Nanobody swaps against a DUF371 protein

The target is a DUF371 domain-containing protein from Thermoprotei.

Target sequence: MEHIIAKGHANIKATHPSTFEVTKENWLTPQGDCIIGISASKSPKQFSKEFKNIAKREDAVILAILLSNGAFDYIIGKGSEKLTFKDNTRMVFRKSSYISNNTVMIKANKAARDISRKLIDKLKKGRILHILLIAISV

Starting nanobody, numbered sequentially along the chain: QVQLVEYGGGSVQAGGYLRLSCVASGSISRILLMGWYRQAPGKERELVASIIMDGRTIYADSVKGRFTISRDNAKNTVYLQMNSLKPEDTAVYYCAAIPLANLGRMYWGQGTQVTVSS

A model of the two together, with the target as the first chain:
């Protein structure tokens, strides 16, 4: 399991139709419509060996649990043997099967636009985002 | 399809306890996540507790230390032990589950009323 802590930001829109992202960078412009958290405590490169090993299985299921100030959401998707976890800045959750160095979940059931608006409203106020990321081999 | 039925709701005095159960039936596969949600009149449905197939648990801050979620995989049943009940715990409590066979689909129970009197 990975536990990532990030911050909300007033410029969070969370309107992107196919992805959502969390970044270690401490800034966000309104054009960043996939970003739901900044100043993340971890990048994909910093994830544990144990998590990466399970997530890189073709049968891996990945569960992302988002929590902020009482609000919550669940995102479920898949791992892949093609995941690299090489990016040191951003983590990207994708509805598609596209993989780059920042991809941590494919075939996600939710993109930024699909995340609970109550959760996004907390993040727009600058609240803390907790991300619990769990890989399960089935 | 998965059907969920909640049991154990009722009325109790503040400081009392209740135990809810939720039985899953139907086309049962391994269940990734089971959980309890609640909704008071005029309020949003909120997470109370979740249990993941690997045994990890998640609790809302308002119930930590008072409520305990557990599951019996052999019976496809999830339990919510509710101790030190308060009037603000009054709500309809819903069971929910995500089976592995239908990732991304959450199944819901019909709900059971819990009423806590002062």

Nothing here was measured in an experiment: all structures and binding effects are computed predictions.

Problem 1. With the starting nanobody as parent, what does I52Y/R56K in CDR2 do? Solution. The mutant is far inferior by the score. In the parent, I52 packs against target I134 and R56 against target M1, but the mutant has no reliable pose. Tyrosine may crowd the site, though either swap could be responsible.

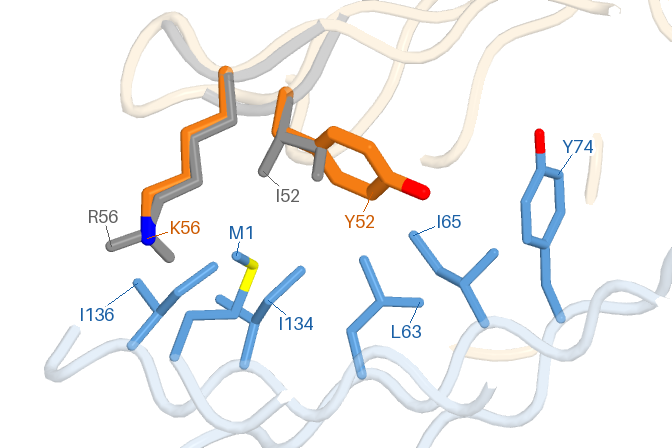
I52Y/R56K overlaid on the parent's pose, with old side chains gray, new ones orange, and target residues, including M1 and I134, blue. These views use one predicted model apiece and draw its polar contacts as dashes; a bond that most other predictions lack is treated as absent in the text.

Problem 2. How does R56T fare alone? Solution. It is computed to be unfavorable. Arginine lies against target M1, whereas the threonine mutant cannot be placed with confidence. The shorter side chain may lack the reach.

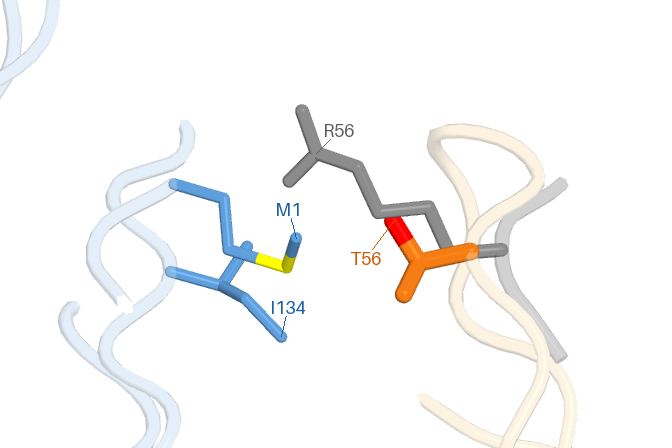
R56T beside target M1 and I134.

Problem 3. What follows from I28L/L103W, in CDR1 and CDR3? Solution. A much stronger binder is expected, and it becomes the parent. Tryptophan keeps leucine's contacts with target V61 and I76 and adds G77 and K78. Its broad ring is the likelier cause, since binder position 28 makes no consistent contact, but the swaps are not tested separately.

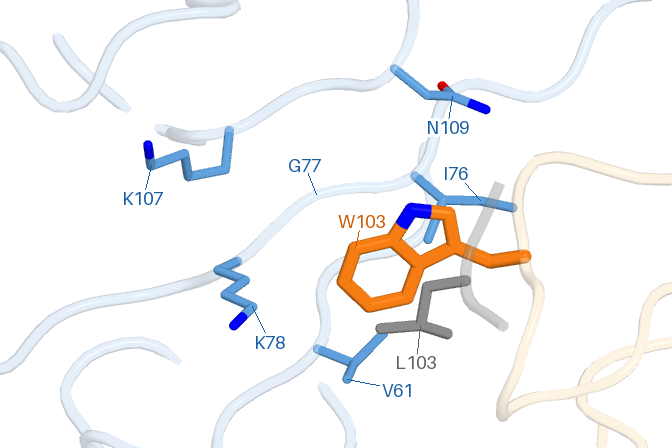
L103W with target V61, I76, G77 and K78.

Problem 4. How does L32V/S50T, in CDR1 and CDR2, compare with the parent? Solution. By the score, it is greatly inferior. Binder L32 rests on target I76, and S50 hydrogen-bonds to target Y74. The mutant's pose is uncertain, so neither contact can be followed.

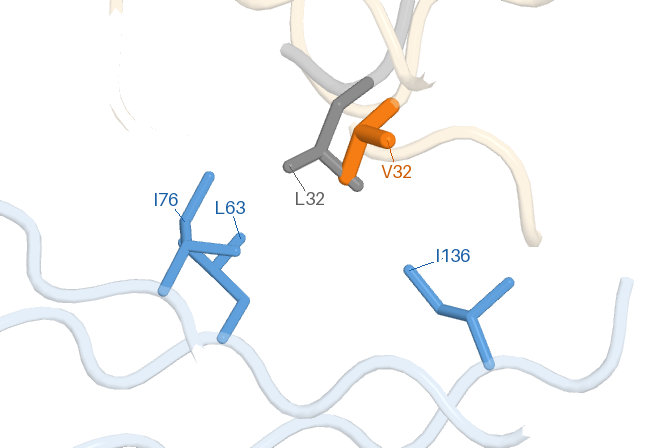
L32V with target L63, I76 and I136.

Problem 5. What is the effect of R30I in CDR1? Solution. The swap is computed to be highly unfavorable. Both side chains only graze target V138, and binder I52 loses its packing against target L63. These small changes do not explain so large a penalty.

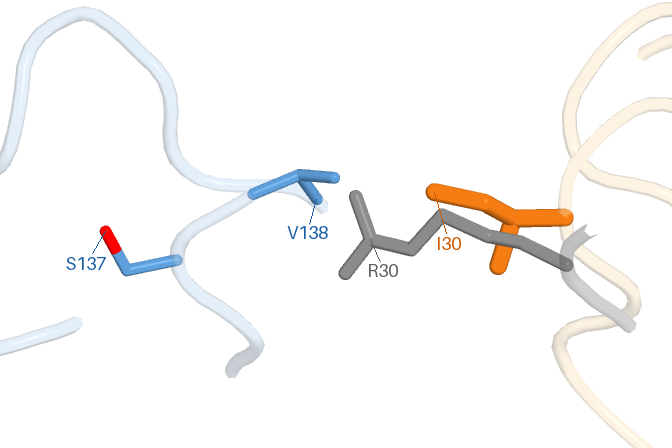
R30I near target S137 and V138.

Problem 6. What happens with L32V/L33S in CDR1? Solution. Expect a far weaker binder. The leucines pack against target I76 and Y74, but valine only brushes I76 and I136, and serine only brushes L63. Binder L47 gains target L67, while S50 loses its hydrogen bond and I52 and I98 each lose a contact. The smaller pair probably leaves this hydrophobic surface poorly covered.

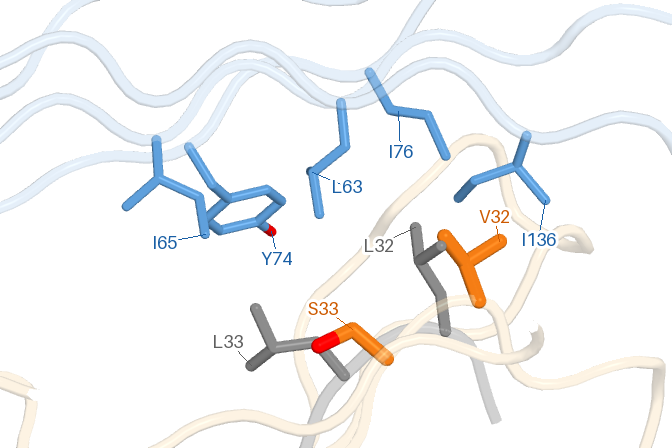
L32V/L33S with target L63, Y74, I76 and I136.

Problem 7. How does S50R/I58V in CDR2 fare? Solution. It is far inferior by the score. No dependable pose remains, where the parent has S50 bonded to target Y74 and I58 against target I65 and L132. A bulky, charged arginine may fit badly here, and valine may fall short.

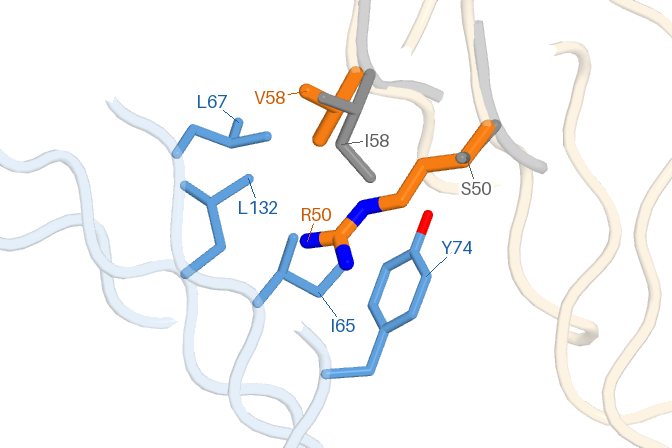
S50R/I58V overlaid on the parent's pose, with target I65, L67, Y74 and L132.

Problem 8. What does R56K do on its own? Solution. The computed effect is very unfavorable. Lysine still lies against target M1, though binder I52 loses target L63. Positive charge alone seems insufficient, and arginine's flat guanidinium group may matter, but the contacts leave the size of the loss unexplained.

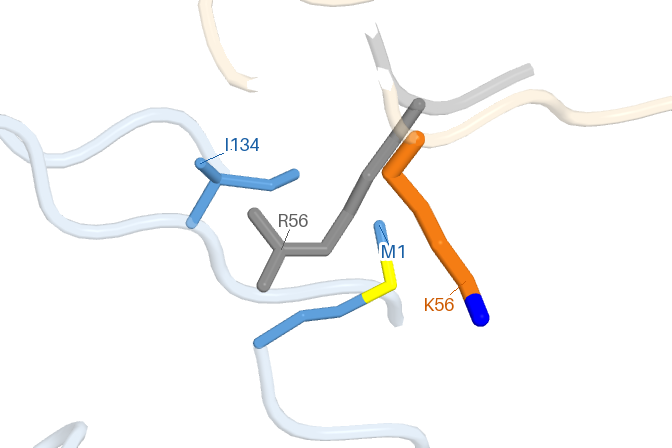
R56K beside target M1 and I134.

Problem 9. What comes of L33V in CDR1? Solution. This mutant is superior by the score and becomes the parent. Valine retains leucine's contact with target Y74 and adds L63, although binder I98 and L100 lose target I76 and V138, respectively. A compact, branched hydrophobe appears to sit better here.

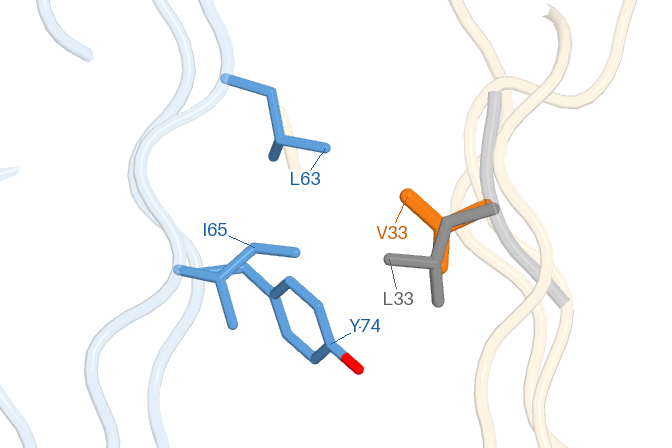
L33V with target L63, I65 and Y74.

Problem 10. How does G104N/R105N in CDR3 compare? Solution. It is computed to be favorable, and both swaps are carried forward. Glycine only skims target I76 and N109, whereas binder N104 hydrogen-bonds to N109. Binder I98 regains target I76, and M53 loses target I136. The new bond plausibly helps, but position 105 could contribute despite making no lasting contact.

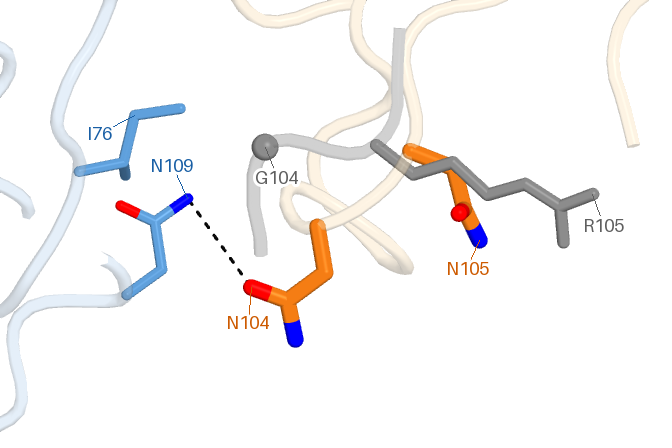
G104N/R105N with target I76 and N109.

Problem 11. What does L100F/N104S in CDR3 do? Solution. The expected result is a weaker binder. Phenylalanine adds target V61 to leucine's contact with V138, but serine forfeits the bond to target N109. Binder L32 loses V61, and M53 replaces D54 against target I136. The missing bond, or the ring displacing L32, could account for the decline.

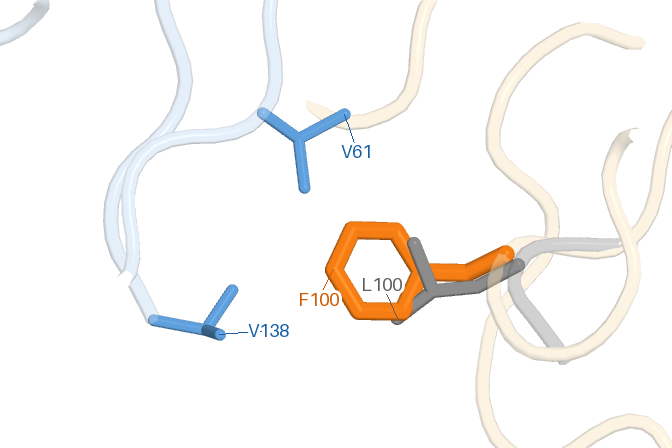
L100F with target V61 and V138.

Problem 12. What is the outcome of I58A in CDR2? Solution. The score marks it as far inferior. Isoleucine packs against target L132, and with alanine no trustworthy pose emerges. This single swap suggests that the position needs hydrophobic bulk.

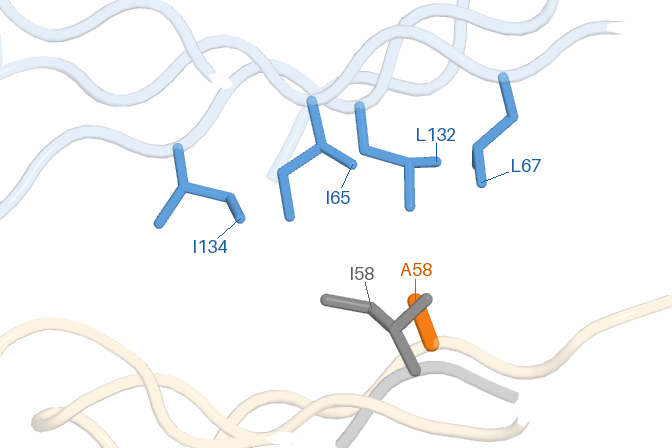
I58A with target I65, L67, L132 and I134.

Problem 13. How does S50T/D54Y in CDR2 fare? Solution. It is about level by the score, so the parent stays. Threonine gives up serine's bond to target Y74 and only grazes I65 and Y74. Tyrosine keeps aspartate's contact with target I136 and adds a hydrogen bond to the backbone of target S137. Loss and gain may cancel, or both may be minor.

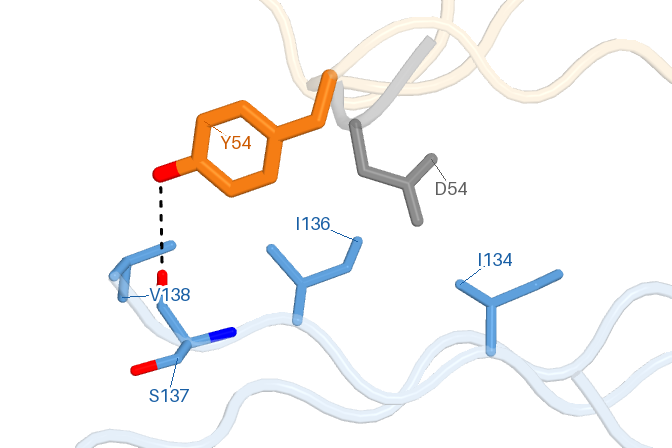
D54Y with target I134, I136, S137 and V138.

Problem 14. What happens with V33L/W103L, in CDR1 and CDR3? Solution. This double reversion is computed to be strongly unfavorable. Binder position 33 loses target L63, and position 103 loses target K78 and N109, including a backbone hydrogen bond. Binder E46, D54 and R56 also shed contacts, while M53 gains one. The result fits the earlier gains, without showing how much each reversion costs.

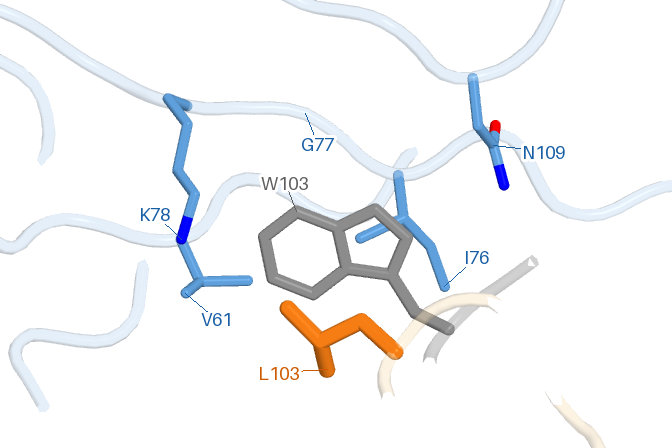
W103L with target V61, I76, G77, K78 and N109.

Problem 15. What does L32I in CDR1 do? Solution. A weaker binder is expected. Leucine contacts target V61 and I76, while isoleucine keeps only I76. Binder V33 also loses target L63, though M53 gains target I136. Since the two side chains are isomers, shape probably matters as well as hydrophobicity.

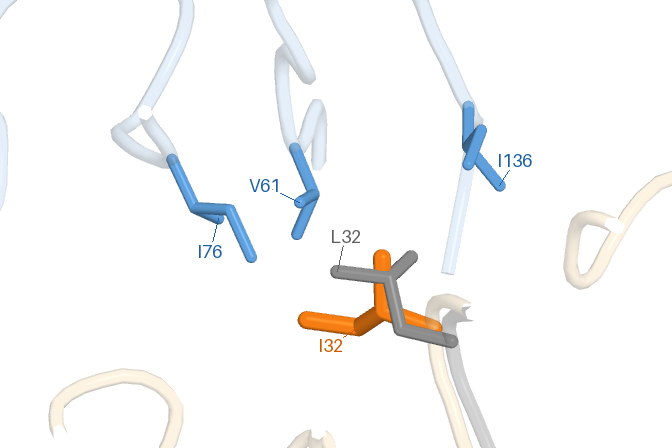
L32I with target V61, I76 and I136.

Problem 16. How does L32S/R56N, in CDR1 and CDR2, compare? Solution. It is much inferior by the score. The parent sets L32 against target V61 and I76, and R56 against target M1 and I134, while the mutant has no reliable pose. Short polar side chains probably suit neither hydrophobic patch.

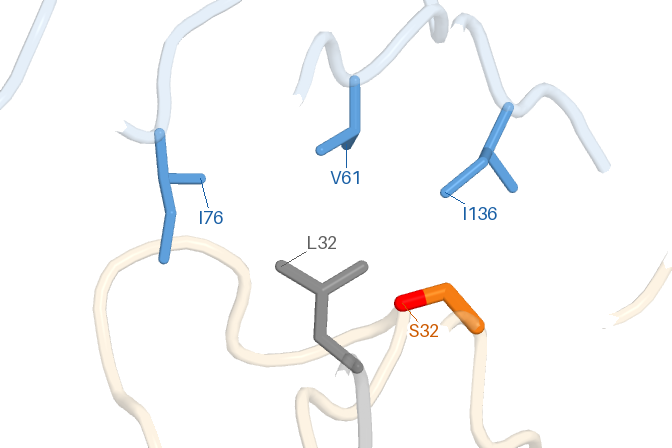
L32S with target V61, I76 and I136.

Problem 17. What follows from R56T/N104G, in CDR2 and CDR3? Solution. The pair is computed to be unfavorable. Threonine reduces arginine's packing on target M1 and I134 to a light touch, and glycine drops the bond to target N109. Binder M53, L100 and W103 gain contacts, while L32 and E46 lose them. R56T was already unfavorable alone, so the cost of N104G is unclear.

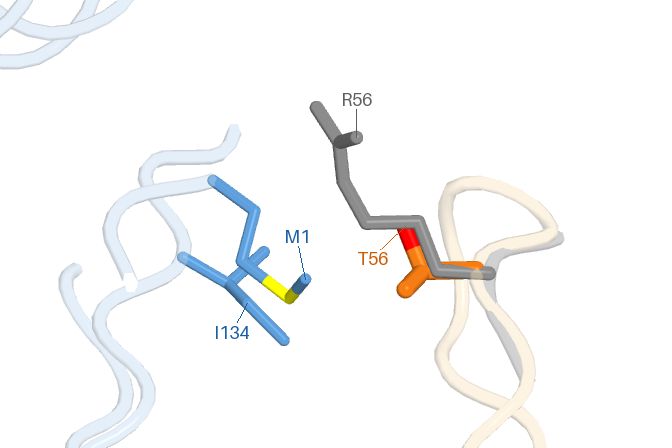
R56T beside target M1 and I134.

The best design is the mutant from Problem 10, carrying I28L/L33V/L103W/G104N/R105N. It is far superior to the start by the score, and its interface is predicted with confidence.

Final sequence: QVQLVEYGGGSVQAGGYLRLSCVASGSLSRILVMGWYRQAPGKERELVASIIMDGRTIYADSVKGRFTISRDNAKNTVYLQMNSLKPEDTAVYYCAAIPLANWNNMYWGQGTQVTVSS

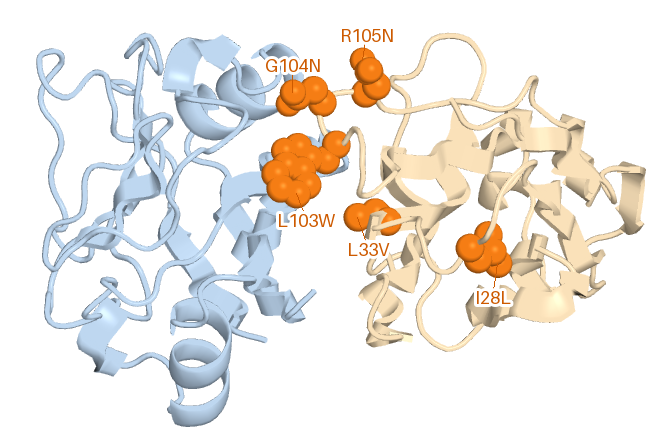
The final complex, with the target pale blue, the binder pale orange, and side chains that differ from the start as orange spheres.

The predictions favor closely fitted hydrophobic cover for the target's strands. On the binder, that means leucine at 32 against target V61 and I76, valine at 33 against L63 and Y74, isoleucine at 52 against L63 and I134, and isoleucine at 58 against L132. Arginine is preferred at 56, along target M1 and I134. In CDR3, the favored design spreads tryptophan 103 over target V61, I76, K78 and N109, and bonds asparagine 104 to N109, though neither swap is isolated.

Binder Y37 and S50 hydrogen-bond to target Y74, binder I98 and M106 pack against it, and binder Y37 and L47 cover target F72. Of these positions, only 50 is varied, and threonine is tolerated there alongside D54Y.

The predictions argue against shortening binder L32 or I58, and against L32I, R56K, R56T and R30I. Mutants with a bulky residue at 50 or 52 also fare poorly, although each carries a second swap that may contribute.